User: The target is a cupin type-2 domain-containing protein from Deinococcaceae.

Target sequence: MEKLSVDFSSASSFRALPATVGMLTFTAGTRLPAQGVSVHAQDEVSFILKGELRATSGGESWTLREGDVTLIPAGEEHWADVVSDVTLCYVLLERPTERNAP

Starting antibody Fv, numbered sequentially along each chain: VH: QVQLVQSGGGVVQPRRSLRLSCAASGFTEPAYLMHWVRQAPGKGLEWVAVILVDENAIYYADSVKGRFTVSRDNSKNTLYLQMNSLRAEDTSVYYCARRSSTNTSTPPVPKISETWGQGTLVTVSS VL: QPVLTQPPSASGSPGQRVTISCSGSSSSIRPSSANWYQQLPGTAPKLLIYSSNQRPSGVPDRFSGSKSGTSASLAISGLQSEDEAVYYCAALDRRRRFVVVFGGGTKLTVL

A model of the two together, with the target as the first chain:
Amino acid sequence: MEKLSVDFSSASSFRALPATVGMLTFTAGTRLPAQGVSVHAQDEVSFILKGELRATSGGESWTLREGDVTLIPAGEEHWADVVSDVTLCYVLLERPTERNAP
Amino acid sequence: QVQLVQSGGGVVQPRRSLRLSCAASGFTEPAYLMHWVRQAPGKGLEWVAVILVDENAIYYADSVKGRFTVSRDNSKNTLYLQMNSLRAEDTSVYYCARRSSTNTSTPPVPKISETWGQGTLVTVSS
Amino acid sequence: QPVLTQPPSASGSPGQRVTISCSGSSSSIRPSSANWYQQLPGTAPKLLIYSSNQRPSGVPDRFSGSKSGTSASLAISGLQSEDEAVYYCAALDRRRRFVVVFGGGTKLTVL
Repeated sequence: MEKLSVDFSSASSFRALPATVGMLTFTAGTRLPAQGVSVHAQDEVSFILKGELRATSGGESWTLREGDVTLIPAGEEHWADVVSDVTLCYVLLERPTERNAP
Repeated sequence: QVQLVQSGGGVVQPRRSLRLSCAASGFTEPAYLMHWVRQAPGKGLEWVAVILVDENAIYYADSVKGRFTVSRDNSKNTLYLQMNSLRAEDTSVYYCARRSSTNTSTPPVPKISETWGQGTLVTVSS
Repeated sequence: QPVLTQPPSASGSPGQRVTISCSGSSSSIRPSSANWYQQLPGTAPKLLIYSSNQRPSGVPDRFSGSKSGTSASLAISGLQSEDEAVYYCAALDRRRRFVVVFGGGTKLTVL
């Protein structure tokens, strides 16, 4: 069994192909990313464990709080402002390659 | 001024190779995404490849996968498209494109810009 | 490869509003990642809209984008003669890693 702890006493992420699971903390006032936007090739599921952030993704804005779960699809440009200290768990899901035959 | 200057096109025979270049100059903001896009004469746009700069990951269209390779020379600010085993259906104008983002100062909201090269004609004929 | 369907042509008079549609299935296309491009004759494409409804710097606000269900739309208000061009939508293939699909293009004529 592999475990991620909210105190980061162990690793902050692990891989379970085709996924990466991680945990992050951010202090209030942090901008994610610091400049511009983020985009990635994986679907990103996030679980807000503590705190509040204001996220914008795919041209839509949301206030996210403890207990919220989000999906940011692959290729969606996104950014966020951390309103209060945030702890979240994320899952990056790789897409199956069966339909992109070699 | 910002620009992408493309070179390396021309007329080649089938099954031969060609390398396209896309040199960036004048940019103050880093790219987060770069594309190769082609357009056959009289036809629409077809995506060829994308680079996700932060992940250093490259994805290809099925029509070119295994034949085309994207690479970069960061010291020259240049993106390359190596095209091997060329076919007549690869005949197109090839464009490179560069997408970057920054924040406005007040309020700090991101803005995106995308610059395209002038296009390079590749003709594959016997 | 999945298909993004656009009408092959559209038209309007100066000052009018025109809308161009871009349709795919929800199993194959992500409209929240939709881009719109303008291509004037003999020139490279220009990005008009990204993330379904966002404008890059320098694109006037008379260009707007929206999404509904599996579709994306480009609206051009205050139509001008300079808007005569081919317009392409592009979106990601939902079923594959970062595969971009273009629509067939819509030729806009300003009457």

Reply: All structures and binding effects here come from computation rather than measurement.

User: What happens if a candidate combines heavy Met34 to Glu, heavy Val109 to Thr, light Arg30 to Gly and light Val99 to Phe?

Reply: Predicted affinity is essentially unchanged, so the starting design remains the current lead. Glycine gives up light Arg30's salt bridge to target Asp43 and its packing on Pro73, but also removes a positive charge near target Arg95, so the effects may offset. The other swapped positions make little or no contact before or after.

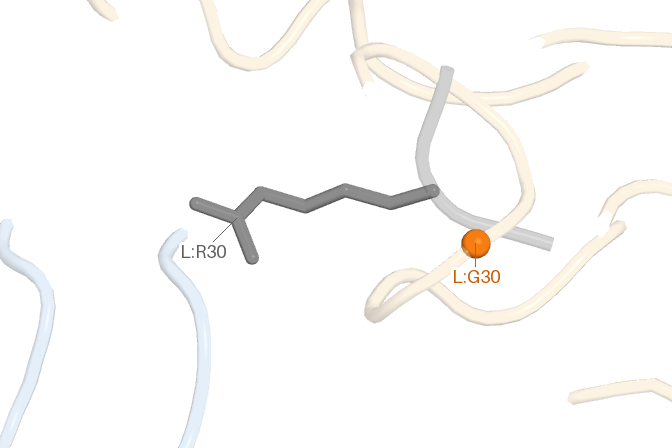
Light Arg30 to Gly, with the old binder laid onto the new pose and no target residue near enough to draw; close-ups show old side chains in gray, new ones in orange and target residues in blue. Only one of the repeated predictions is pictured each time, with dashes for its possible hydrogen bonds; a bond that most other predictions lack is treated as absent in the text.

User: How about light Ser33 to Asp with light Phe98 to Glu?

Reply: The pair is expected to reduce affinity and is not kept. In CDR-L3, Phe98 rests against target Val39, Ala41 and Gly75, whereas glutamate only grazes Ala74 and Arg95. Light Asp33 reaches target Glu76 but brings a negative charge close to Glu77. Lost nonpolar packing and charge repulsion could both contribute.

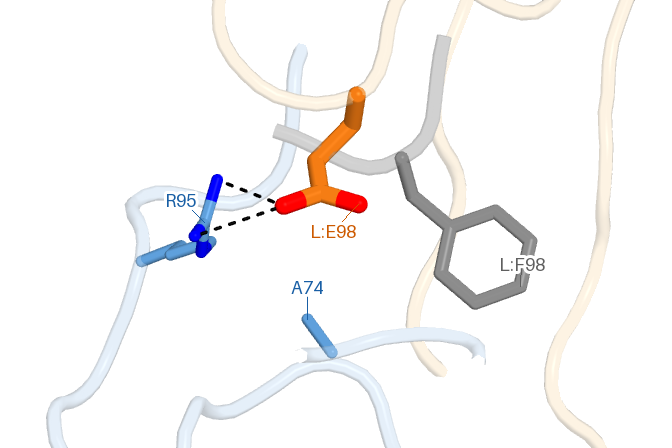
Light Phe98 to Glu near target Ala74 and Arg95, with the old binder laid onto the new pose.

User: And heavy Glu55 to Gln with light Phe98 to Leu?

Reply: This is a predicted gain, and the candidate becomes the current lead. In CDR-H2, Gln55 keeps the packing on target His40 and adds hydrogen bonds to Gln42 and the Ala41 backbone. An amide can donate hydrogen bonds, which a charged carboxylate cannot. Light Leu98 stays nonpolar, holding target Ala41 and trading Val39 and Gly75 for Ala74. Neither swap can be credited separately.

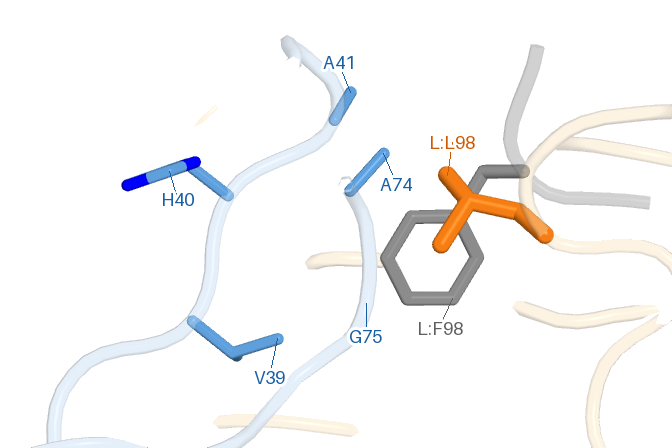
Light Phe98 to Leu among target Val39, His40, Ala41, Ala74 and Gly75.

User: What about heavy Gln55 to Leu with heavy Pro110 to Leu?

Reply: The result is a large predicted loss, and both swaps are dropped. The model cannot place this candidate reliably, so its contacts are unknown. Leucine cannot make Gln55's side-chain hydrogen bonds. Pro110 sits against target Gly36, Val37 and Trp79 in the current lead, and its ring may also help shape CDR-H3.

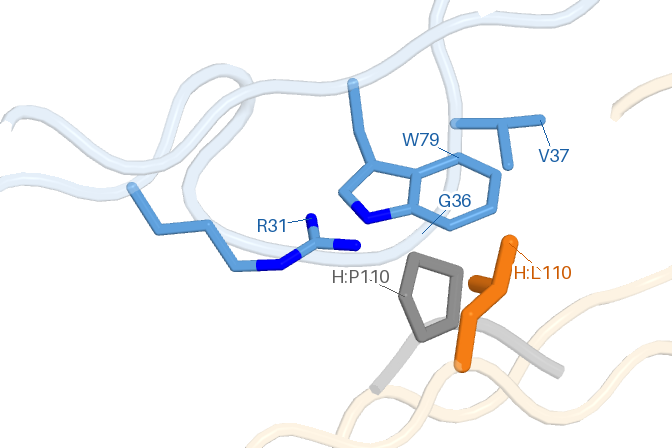
Heavy Pro110 to Leu with target Arg31, Gly36, Val37 and Trp79.

User: What does heavy Arg99 to His do?

Reply: By the model, it makes the antibody much less likely to bind, so arginine stays. This CDR-H3 residue forms a salt bridge with target Glu77, while histidine makes no lasting contact. Being shorter and mostly uncharged, histidine probably lacks both the reach and the charge for that pairing.

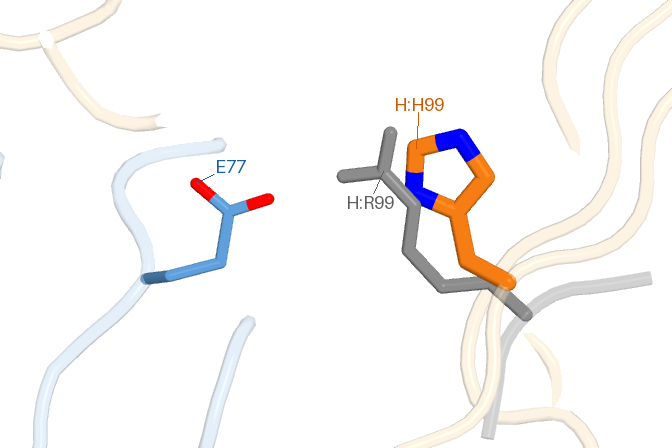
Heavy Arg99 to His beside target Glu77.

User: And heavy Ile112 to Met, in the same loop?

Reply: That swap is computed to be unfavorable and is set aside. Ile112 packs against target Val37, and methionine loses the contact. Light Tyr50 gains packing on target Glu77, apparently without compensating. The branched shape of isoleucine may fit here better than a flexible chain.

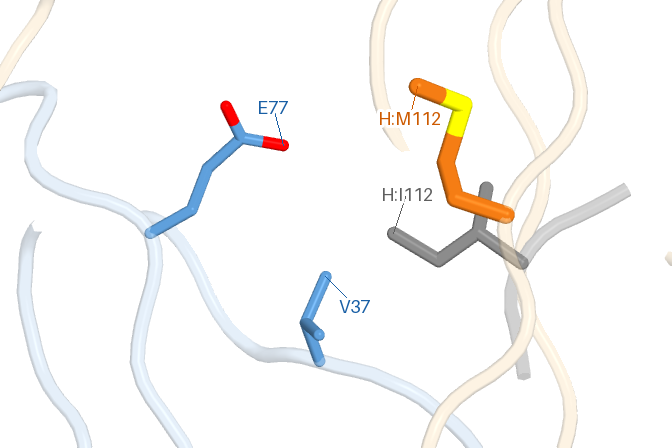
Heavy Ile112 to Met with target Val37 and Glu77.

User: How does heavy Tyr32 to Lys fare alongside light Leu98 to Ile?

Reply: Computed affinity stays about level, and the current lead stands. In CDR-H1, Tyr32 packs on target Val37, Val39 and Glu77 and hydrogen-bonds to Glu77. Lysine exchanges all that for a hydrogen bond to the Val37 backbone. Light Ile98 keeps target Ala74 but loses Ala41. The aromatic ring may be dispensable, though the two swaps could mask each other.

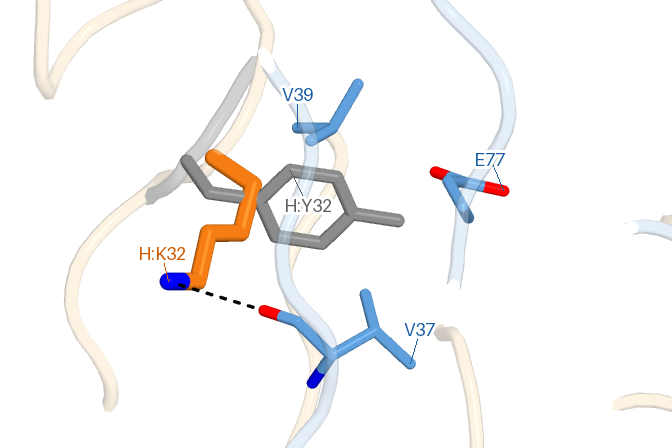
Heavy Tyr32 to Lys with target Val37, Val39 and Glu77.

User: What about heavy Asn103 to Ser?

Reply: It is expected to reduce affinity, so Asn103 is retained. From CDR-H3, asparagine hydrogen-bonds to the backbone of target Ala34 and Gly36, and meets Gln35 through packing and a bond from its own backbone. Serine merely brushes Gln35. Its small hydroxyl seems unable to span the loop as the amide does.

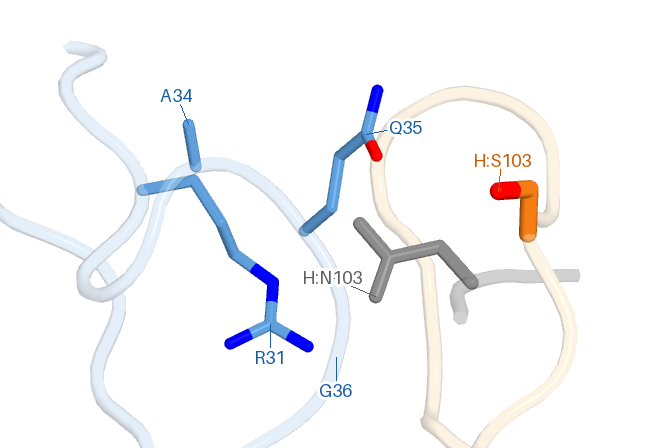
Heavy Asn103 to Ser with target Arg31, Ala34, Gln35 and Gly36.

User: And light Leu98 to Asn?

Reply: The model predicts a large loss, and leucine stays. Asparagine leaves target Ala41 and Ala74 to pack against Arg95 and hydrogen-bond to it. Since the two side chains are similar in size, this suggests that nonpolar contact with the alanines matters more than the new polar bond.

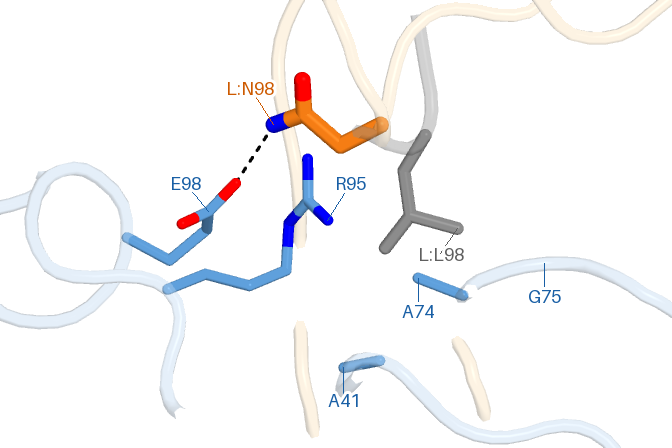
Light Leu98 to Asn with target Ala41, Ala74, Gly75, Arg95 and Glu98.

User: What comes of heavy Tyr59 to Phe?

Reply: The swap is computed to be roughly neutral and is not adopted. Both rings pack on target Ala41 from CDR-H2. The tyrosine hydroxyl has no steady target partner in this design, which may be why removing it matters little.

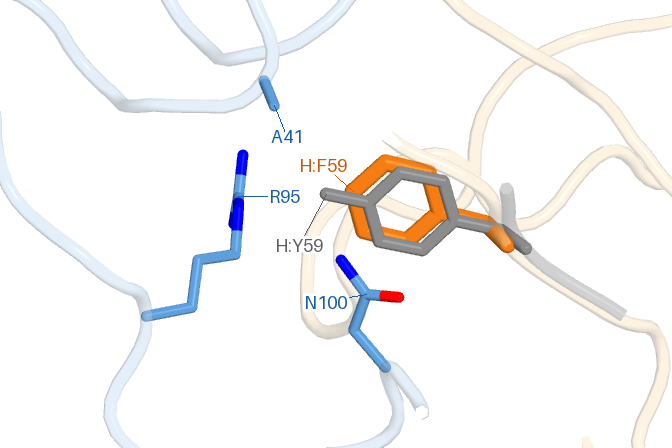
Heavy Tyr59 to Phe with target Ala41, Arg95 and Asn100.

User: What if heavy Ser101 to Glu, light Ser32 to Glu, light Tyr50 to Asp and light Arg97 to Lys come together?

Reply: That candidate is far less likely to bind, by the model, and is discarded. No dependable pose emerges, so only the old contacts offer clues. Heavy Ser101 fits against target Gly36 and bonds to the Val37 backbone, leaving perhaps little room for glutamate. Light Ser32 bonds to target Glu76 and light Tyr50 grazes Glu77, so acids there could be repelled. Lysine may also alter light Arg97's salt bridge to target Asp43.

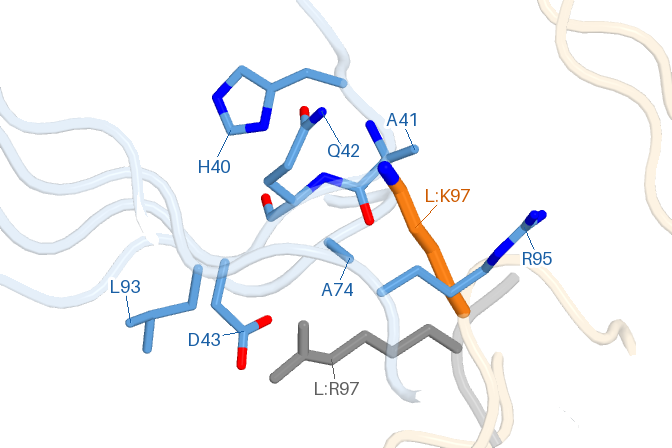
Light Arg97 to Lys, laid onto the earlier design's pose, with nearby target residues including Asp43, Ala74 and Arg95.

User: How about heavy Tyr32 to Asn?

Reply: This swap is expected to enhance affinity and is carried into the current lead. Asparagine gives up tyrosine's packing on target Val37, Val39 and Glu77 and its bond to Glu77, and instead hydrogen-bonds to the Val37 backbone. A compact polar group may suit that spot. However, lysine makes the same bond in a paired candidate with no predicted gain, so contacts alone do not explain the result.

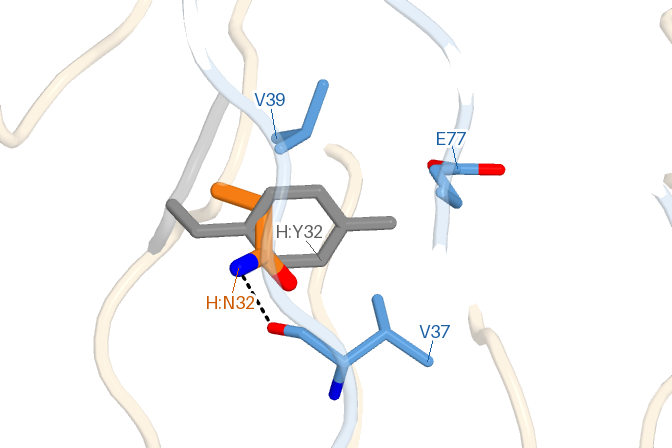
Heavy Tyr32 to Asn with target Val37, Val39 and Glu77.

User: What about heavy Asn56 to Asp, heavy Ile58 to Val, light Ser33 to Ala and light Val99 to Arg?

Reply: Together they give a predicted gain, and all four enter the current lead. None of the old residues has a steady target contact. Now heavy Asp56 forms a salt bridge with target Arg99, and light Arg99 forms one with target Glu98. Heavy Val58 packs on target Arg99 and uses its backbone to bond with Thr97 and Glu98, while light Ala33 meets target Gly58.

Heavy Tyr59 also gains packing and a hydrogen bond at the target's Arg95, bonding to its backbone. Complementary charges plausibly help recruit this stretch near the target's C-terminus, though no single swap is isolated.

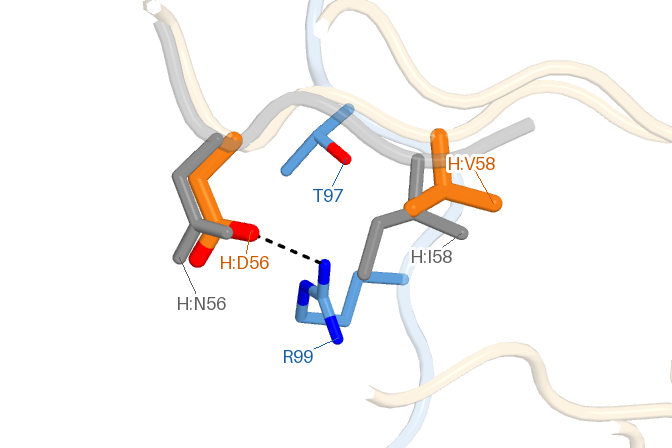
Heavy Ile58 to Val and heavy Asn56 to Asp with target Thr97 and Arg99.

User: And heavy Asp56 to Asn with light Arg97 to Val?

Reply: The combination is computed to be unfavorable, so neither is kept. Heavy Asn56 loses the salt bridge to target Arg99. Light Val97 loses the one to target Asp43, along with packing on Pro73 and Ala74, and rests on Ala41 and Arg95. The pose shifts, and heavy Val58 releases target Thr97 through Arg99. Removing the like charge near target Arg95 apparently does not offset these losses.

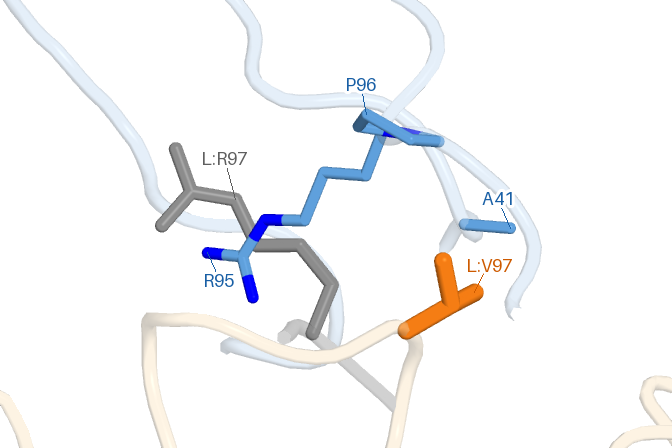
Light Arg97 to Val with target Ala41, Arg95 and Pro96, the old binder laid onto the new pose.

User: What does heavy Tyr59 to Phe do in the current lead?

Reply: Here it is a large predicted loss, and tyrosine stays. Tyr59 now packs on target Ala41, Arg95, Thr97 and Glu98 and bonds to the Arg95 backbone. Phenylalanine keeps only Ala41, and heavy Asp56's salt bridge and heavy Val58's bond to target Thr97 also vanish. The hydroxyl seems to matter once the C-terminal stretch is engaged, which would explain why the same swap is neutral in the earlier design.

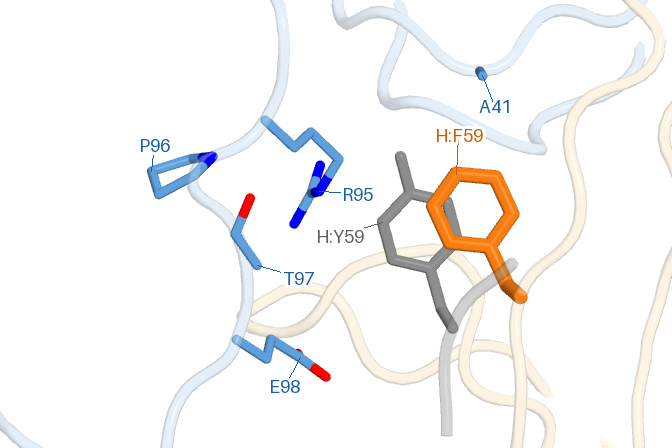
Heavy Tyr59 to Phe with target Ala41 and Arg95 through Glu98.

User: How does heavy Ser101 to Thr fare?

Reply: It leaves the antibody less likely to bind, by the model, and is not carried forward. Threonine packs on target Gly36 and Val37 but loses serine's hydrogen bond to the Val37 backbone. Heavy Asn32's bond to Val37 and heavy Asn103's backbone bond to target Gln35 go too. The added methyl may disturb a close fit, despite new heavy-chain contacts at the target's C-terminus.

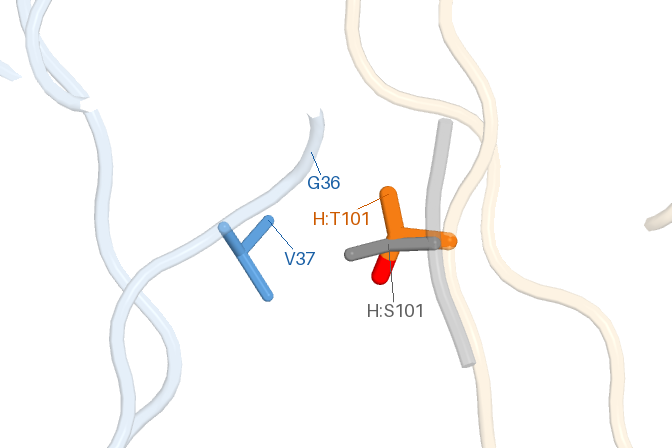
Heavy Ser101 to Thr beside target Gly36 and Val37.

User: And heavy Tyr59 to Thr?

Reply: Affinity is expected to fall sharply, so the current lead is unchanged. Threonine makes no lasting target contact, and heavy Asp56 and Val58 lose their polar links to target Thr97 through Arg99. Light Arg94 gains a salt bridge to target Glu76, seemingly to little avail. A hydroxyl probably needs tyrosine's long ring to reach the target's Arg95 backbone.

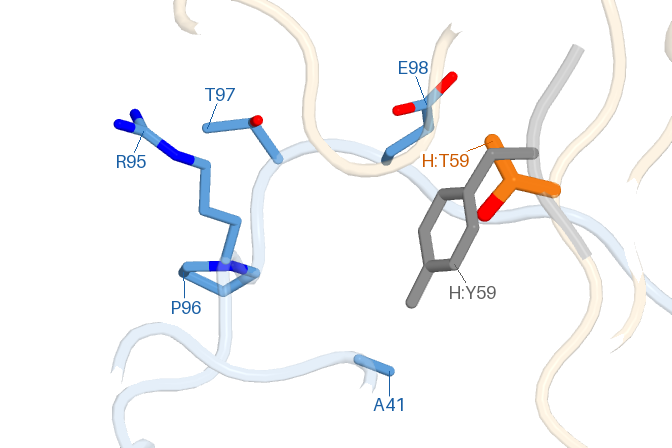
Heavy Tyr59 to Thr with target Ala41 and Arg95 through Glu98.

User: What about heavy Leu52 to Met, heavy Tyr59 to Leu, heavy Ser101 to Gly and light Arg99 to Ser?

Reply: The set is computed to be strongly unfavorable and is dropped. Heavy Met52 keeps target His40 and Ala41 but loses Val39. Heavy Leu59 and light Ser99 lose their target contacts, and heavy Gly101 lacks the hydroxyl to bond with target Val37. Heavy Asp56 and Val58 again lose their polar links. This resembles the other Tyr59 replacements in this lead, but any of the swaps could contribute.

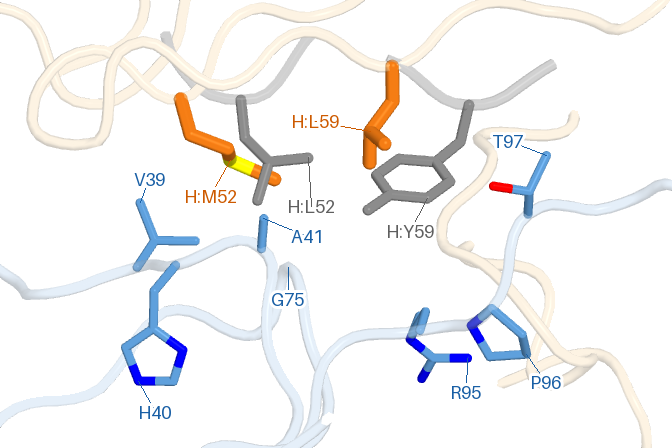
Heavy Leu52 to Met and heavy Tyr59 to Leu with target residues including Val39, His40, Ala41, Arg95 and Thr97.

User: Which design comes out best overall?

Reply: The current lead, with a large predicted gain over the start and a confidently modelled interface. It carries heavy Tyr32 to Asn, Glu55 to Gln, Asn56 to Asp and Ile58 to Val, plus light Ser33 to Ala, Phe98 to Leu and Val99 to Arg.

Its sequence is: VH: QVQLVQSGGGVVQPRRSLRLSCAASGFTEPANLMHWVRQAPGKGLEWVAVILVDQDAVYYADSVKGRFTVSRDNSKNTLYLQMNSLRAEDTSVYYCARRSSTNTSTPPVPKISETWGQGTLVTVSS VL: QPVLTQPPSASGSPGQRVTISCSGSSSSIRPSAANWYQQLPGTAPKLLIYSSNQRPSGVPDRFSGSKSGTSASLAISGLQSEDEAVYYCAALDRRRRLRVVFGGGTKLTVL

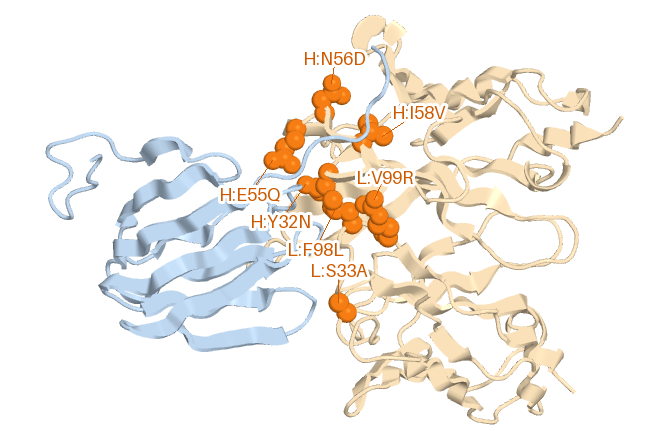
The whole final complex, with the target pale blue, the binder pale orange and side chains that differ from the start as orange spheres.

User: So what does this target want from a binder?

Reply: Along the target's Ala34 to Val37 loop, the predictions favor compact polar side chains that bond to backbone: heavy Asn32, Ser101 and Asn103, with heavy Ile112 packing on Val37. They favor heavy Arg99 opposite target Glu77, and a nonpolar residue such as light Leu98 against target Ala41 and Ala74. Once the target's Arg95 to Arg99 stretch is engaged, heavy Tyr59 needs both ring and hydroxyl.

Support is less direct, coming from combined swaps, for heavy Gln55 by target Gln42, heavy Pro110 against target Trp79, and the charge pairs of heavy Asp56 with target Arg99, light Arg97 with target Asp43 and light Arg99 with target Glu98.

The predictions argue against polar residues at light 98, extra bulk at heavy 101, shortening heavy Arg99 or Asn103, and probably against new acids near target Glu76 and Glu77.